Minibinder design against Rad50

A tyrosine flanked by acidic side chains marks this largely helical site on DNA repair protein Rad50 from Arcobacteraceae. All structures and outcomes here are computed predictions, not experimental results.

Target sequence: MNAKIKQLKDILEDDALLELDETIKEVSKNIKTEDDKEELQYLKDLKKYFEEVLVAISKDELEVEQAEDILAVLNEMQLEDDI

Starting minibinder, 94 residues: SSSLSPRSPAREAGLRLVRAAAEIIGEPPERFEREAERFRRAFGEEDAEEFAELILAAARRAKELMSRRGRSSADSYFYVRIEGQSFAEEVLRQ

A model of the two together, with the target as the first chain:
């Protein structure tokens, strides 16, 4: 397995999906507006997207450049939030 | 890539649309350009034009939604990627 693809797999499984599940729960508690409903739908779609990325990795169908792009964006998010 | 693949006006128009989408959400344009080329290679000219237009529309929508929520360009990028993937899946069903 390519190192970038393995790094992406590990981040999605150990970090991003867990954080996303927590965020979905938090948003679900306080839906009041159409914007809240749209945000929740986005978060659910993002979870599905990450799950599909993991499936593509398991089938050896994700290109290294795709993994690098996703990983770069996730790392940018992590730098802004993580201490 | 190091050069514009230069001799298809439709390809250049599509790339201009995805560059505009990237600028709207504050992302490096090469990320969307690679995806647009991958899409064009897989699905052909007519669908590539629709893809580029959808990506631009998705970027405008993402900027609106994420600005209201105080979310980053990272969320906008993924919103646009989700829209692009949904379109690709719909094309495959045809």
């Amino acid at each position: 397995m390519n190192a970038k693809i393995k790094q992406l797999k590990d981040i999605l499984e150990d970090d991003a999906l867990l954080e996303l599940d927590e965020t979905i729960k938090e948003v679900s508690k306080n839906i009041k507006t159409e914007d809240d409903k749209e945000e929740l739908q986005y978060l659910k779609d993002l979870k599905k997207y990450f799950e599909e990325v993991l499936v593509a990795i398991s089938k050896d169908e994700l290109e290294v450049e795709q993994a690098e792009d996703i990983l770069a964006v996730l790392n940018e998010m992590q730098l802004e939030d993580d201490i | 890539s190091s050069s514009l693949s230069p001799r298809s006006p439709a390809r250049e128009a599509g790339l201009r649309l995805v560059r505009a989408a990237a600028e709207i959400i504050g992302e490096p344009p090469e990320r969307f350009e690679r995806e647009a080329e991958r899409f064009r290679r897989a699905f052909g000219e007519e669908d590539a034009e629709e893809f580029a237009e959808l990506i631009l529309a998705a970027a405008r929508r993402a900027k609106e939604l994420m600005s209201r929520r105080g979310r980053s360009s990272a969320d906008s990028y993924f919103y646009v990627r989700i829209e692009g993937q949904s379109f690709a899946e719909e094309v495959l069903r045809q």

Each round alters the template, meaning the best design so far.

Round 1. Q: R68Y replaces binder Arg68, salt-bridged to target Asp35, and E89R replaces Glu89, near target Glu52. Does predicted binding improve on the template?
A: No, it declines sharply. The binder cannot be placed reliably, and neither change can be blamed alone.

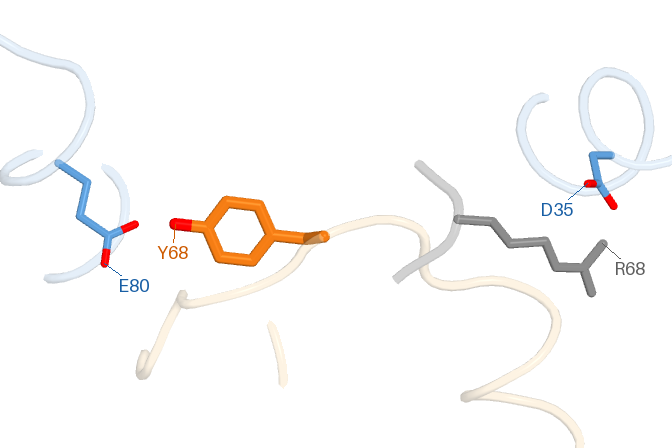
R68Y overlaid on the earlier pose, with the old side chain gray, the new one orange and target Asp35 and Glu80 blue. These views use one predicted model apiece and draw its polar contacts as dashes; the discussion ignores those that don't recur across predictions.

Round 2. Q: Binder Arg38 pairs with target Glu63 and Glu65 and touches Gln66, while binder Arg68 pairs with target Asp35. Is R38Y with R68K enhancing, neutral or detrimental for predicted affinity?
A: Strongly detrimental. The tyrosine keeps target Gln66 and hydrogen-bonds to Glu65, but the lysine finds no lasting partner. Lost salt bridges are a plausible cause.

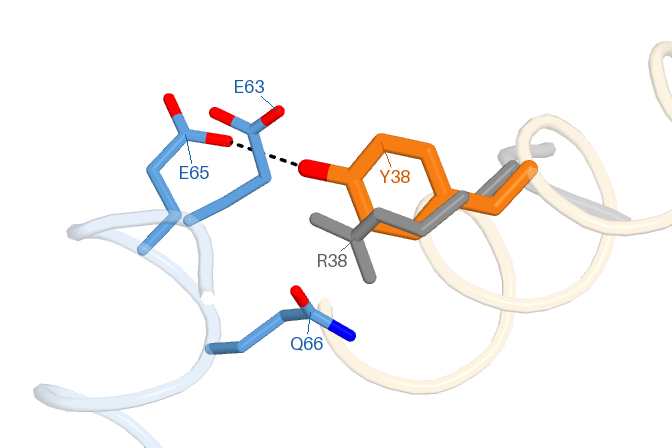
R38Y beside target Glu63, Glu65 and Gln66.

Round 3. Q: Binder Phe78, in helix 4, nestles among target Leu46, Tyr49, Phe50, Ile70, Val73, Leu74 and Met77. Does F78L give the target a stronger predicted partner?
A: No, a much weaker one. Leucine reaches only target Leu46, Val73 and Met77, and some packing elsewhere disappears. It is probably too small for this hydrophobic pocket.

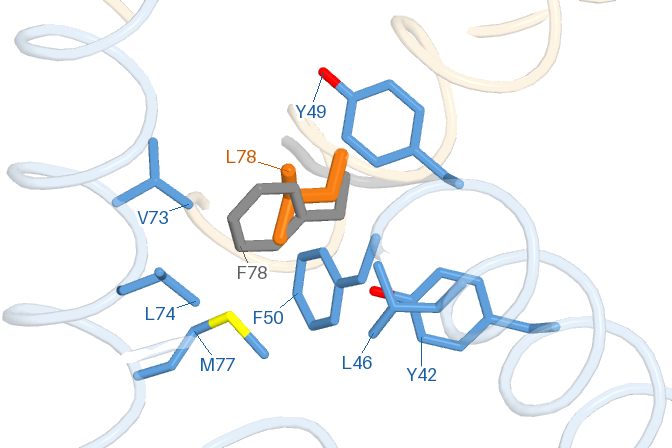
F78L among target residues including Leu46, Tyr49, Phe50, Val73 and Met77.

Round 4. Q: E27M replaces a binder loop glutamate near target Glu76, and R68M replaces the arginine paired with target Asp35. True or false: variant and template are predicted to bind about equally.
A: False; the variant fares far worse, with no dependable binding geometry. Every Arg68 replacement so far has hurt, which suggests it matters, although none came alone.

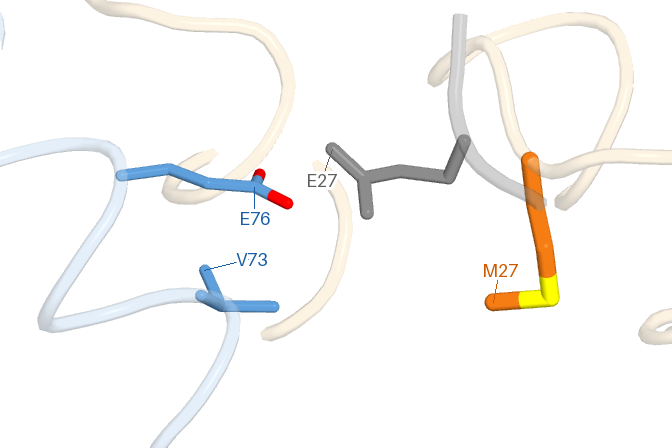
E27M overlaid on the earlier pose, near target Val73 and Glu76.

Round 5. Q: Binder Arg31, in helix 2, rests on target Val73 and pairs with Glu76. How does R31I compare with the template?
A: It is predicted to underperform badly. No clear pose emerges, perhaps because isoleucine lacks arginine's reach and charge.

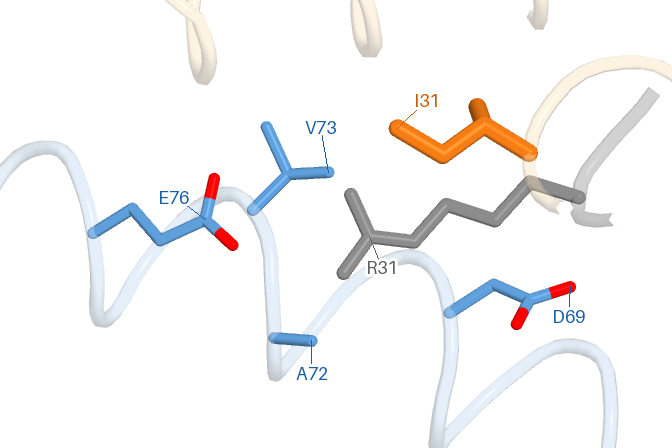
R31I overlaid on the earlier pose, near target Asp69, Ala72, Val73 and Glu76.

Round 6. Q: Binder Ser86, in helix 4, has no consistent target contact. Is S86E expected to enhance or reduce affinity?
A: It is expected to enhance it, and S86E enters the template. The glutamate lies near target Asp45, a like charge, so the contacts do not explain the gain.

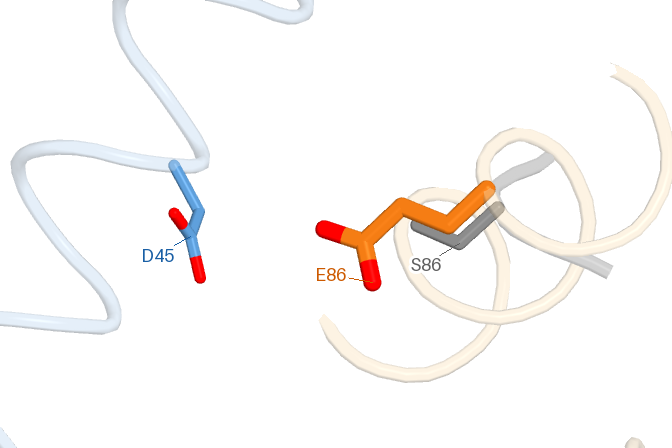
S86E beside target Asp45.

Round 7. Q: Binder Arg31 now lies against target Asp69 and forms salt bridges with it and Glu76. Does R31I improve predicted binding on this template?
A: No, it falls steeply, and the pose is again uncertain. This acidic patch seems to favor a positive partner.

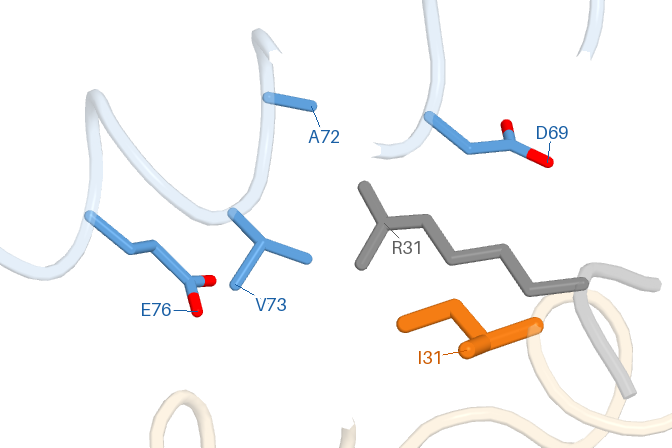
R31I with target Asp69, Ala72, Val73 and Glu76.

Round 8. Q: Binder Glu27 sits near target Glu76, while binder Gln85 touches target Tyr49 and hydrogen-bonds to Glu52. Classify the predicted effect of E27Q with Q85R: enhancing, neutral or detrimental?
A: Enhancing, and both are carried forward. Binder Gln27 hydrogen-bonds to target Glu76, and binder Arg85 lies against target Tyr49 and Glu52, forming a salt bridge with the latter. Relieved repulsion, added attraction or both could be responsible.

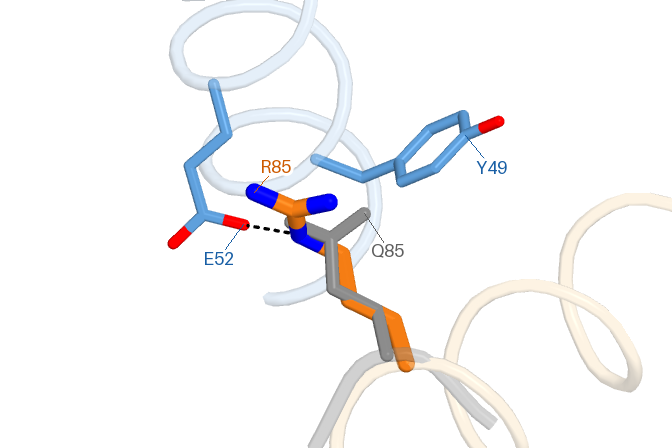
Q85R beside target Tyr49 and Glu52.

Round 9. Q: Binder Gln27 hydrogen-bonds to target Glu76, and binder Leu92, in helix 4, has no regular target contact. Does Q27E with L92E make a stronger predicted partner?
A: No, a far weaker one. Like charges meet again at target Glu76, binder Glu92 stays out of contact, and binder Arg85 loses its packing against target Glu52. Repulsion may contribute, but so may losing the leucine.

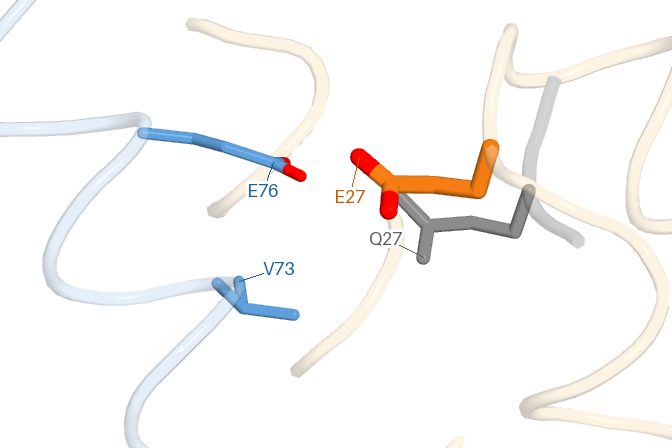
Q27E near target Val73 and Glu76.

Round 10. Q: Binder Met66, in helix 3, leans on target Tyr42. True or false: M66V leaves predicted binding about equal.
A: False; the variant is modelled to bind worse. Valine loses the tyrosine, probably because it is too short, and binder Arg69 stops packing against target Glu39.

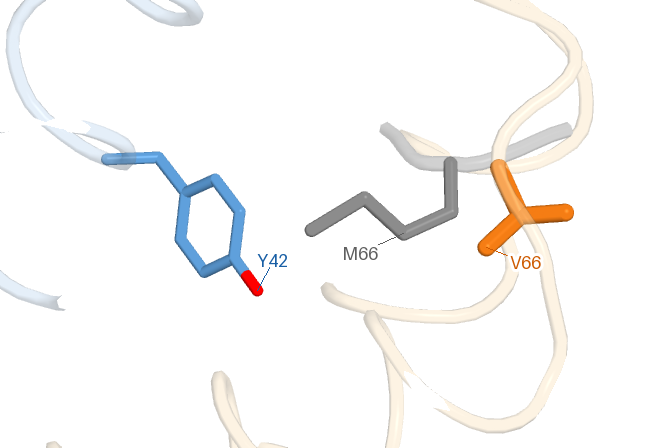
M66V near target Tyr42.

Round 11. Q: M66T puts a small polar residue in place of the same methionine against target Tyr42. How does it compare with the template?
A: It is predicted to underperform. Threonine also misses the ring, although binder Arg71 now touches it and binder Arg69 hydrogen-bonds to the backbone of target Asp35. Both replacements suggest that methionine's length matters.

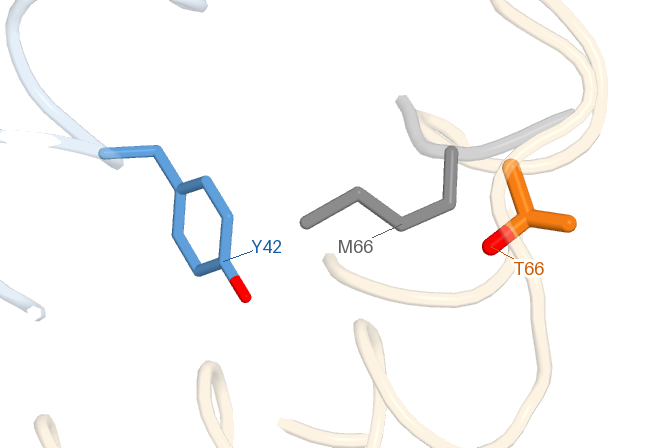
M66T near target Tyr42.

Round 12. Q: Binder Arg61, in helix 3, forms a salt bridge with target Glu38. Is R61V expected to raise or lower affinity?
A: It is expected to lower it greatly. Without a trustworthy pose, contacts cannot show why. The change both removes a charge and introduces a poor helix former.

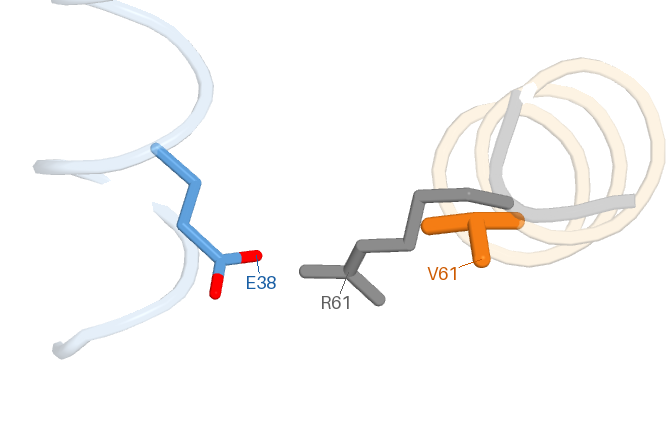
R61V overlaid on the earlier pose, near target Glu38.

Round 13. Q: Binder Arg69 touches target Asp35 and pairs with Asp36 and Glu39, while binder Ile82 rests on target Asp45, Leu46 and Tyr49. Does R69N with I82A improve predicted binding?
A: No, it drops sharply, leaving no reliable placement. Both side chains shrink, so lost packing at either position could be the cause.

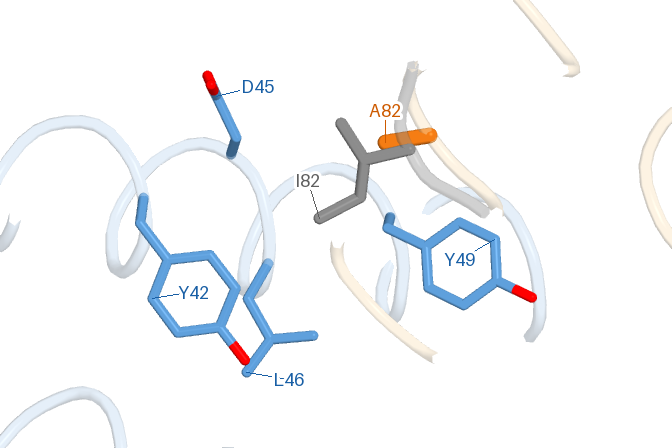
I82A overlaid on the earlier pose, among target Tyr42, Asp45, Leu46 and Tyr49.

Round 14. Q: R61E reverses the charge of the binder arginine paired with target Glu38. Is its predicted effect enhancing, neutral or detrimental?
A: Roughly neutral, so the template stands. The glutamate holds no target contact, while binder Leu65 gains packing against target Glu38. The salt bridge appears dispensable.

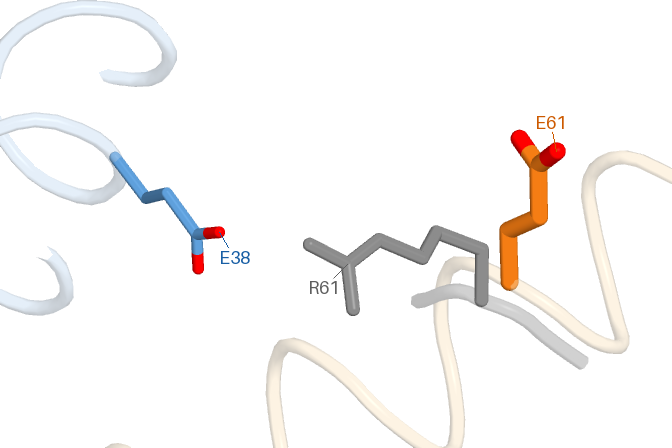
R61E near target Glu38.

Round 15. Q: R61I swaps that same partner of target Glu38 for isoleucine. Is the result predicted to be a stronger partner than the template?
A: No, a much weaker one. Isoleucine makes no stable target contact, and binder Arg85 loses packing against target Glu52. Since glutamate is tolerated, valine and isoleucine may unsettle helix 3 by branching close to the backbone.

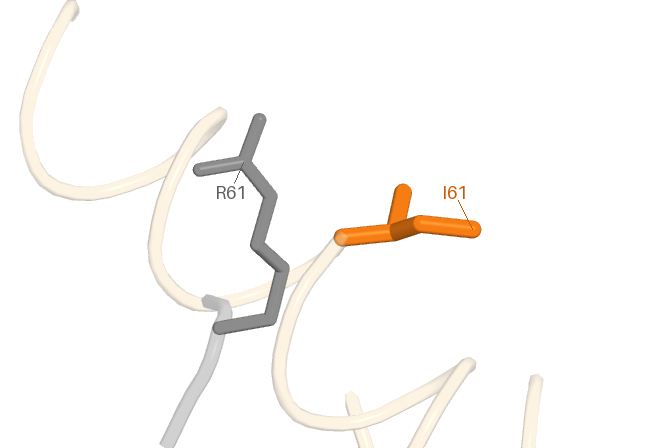
R61I with the old binder overlaid on the new pose and no target residue close enough to draw.

Round 16. Q: Binder Arg69, in helix 3, lies against target Asp35 and Glu39 and salt-bridges Asp36 and Glu39. True or false: the R69L variant and the template are predicted to bind about equally.
A: False; the variant is modelled to bind better and becomes the template. Leucine keeps the packing without the salt bridges, and binder Leu65 settles against target Glu38. Fit seems to count for more than charge here.

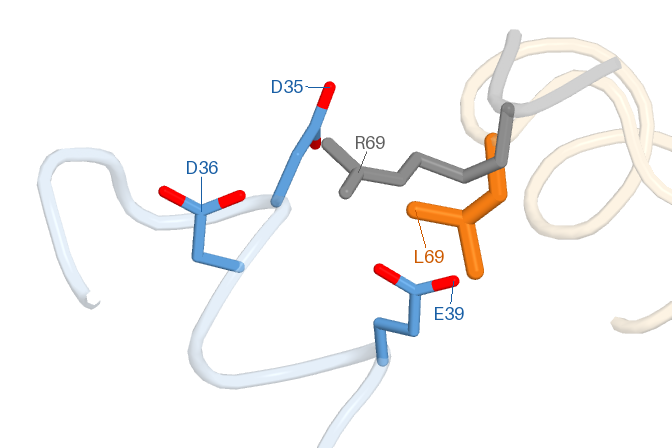
R69L beside target Asp35, Asp36 and Glu39.

Round 17. Q: Binder Arg81 touches and hydrogen-bonds to target Tyr49, while binder Arg85 touches that ring and pairs with target Glu52. How does R81L with R85Q compare with the template?
A: It is predicted to roughly match it, and neither change is kept. Both new residues touch target Tyr49, and the glutamine hydrogen-bonds to Glu52, which may preserve enough of the interface.

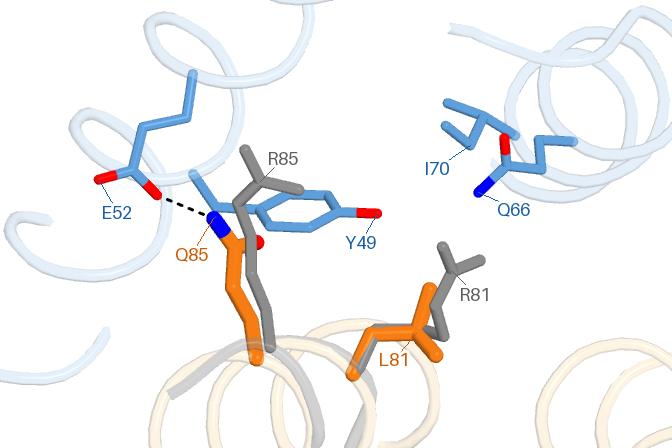
R85Q and R81L with target Tyr49, Glu52, Gln66 and Ile70.

The best design comes from round 16 and carries E27Q, R69L, Q85R and S86E. It is predicted to bind far better than the start, with a confidently modelled interface.

Final sequence: SSSLSPRSPAREAGLRLVRAAAEIIGQPPERFEREAERFRRAFGEEDAEEFAELILAAARRAKELMSRLGRSSADSYFYVRIEGREFAEEVLRQ

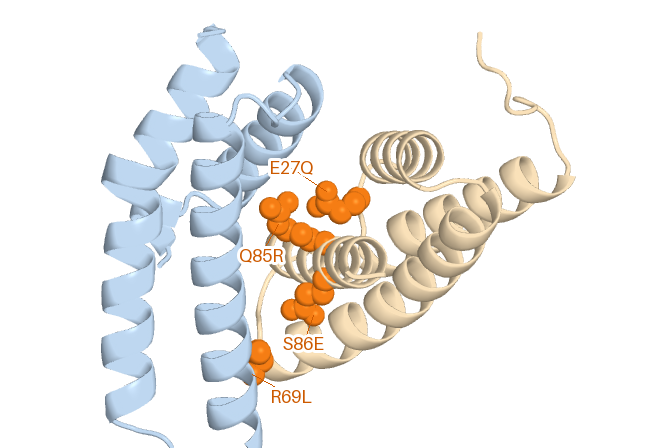
The final complex, with the target pale blue, the binder pale orange and the changed side chains as orange spheres.

The predictions favor a binder with a large aromatic residue at position 78, filling the target's hydrophobic pocket, and a long side chain such as methionine at 66, reaching target Tyr42. At the acidic rim they favor binder Arg31. Binder Arg38, Arg68 and Ile82 also look worth keeping, though none is tested alone.

Extra positive charge is not always preferred: on the binder, leucine beats arginine at 69, and glutamate helps at 86 for unclear reasons. Binder Gln27 and Arg85 are favored as a pair, although glutamine serves about as well at 85 alongside Leu81. The predictions argue against smaller side chains at binder positions 78 and 66, isoleucine at 31, and valine or isoleucine at 61.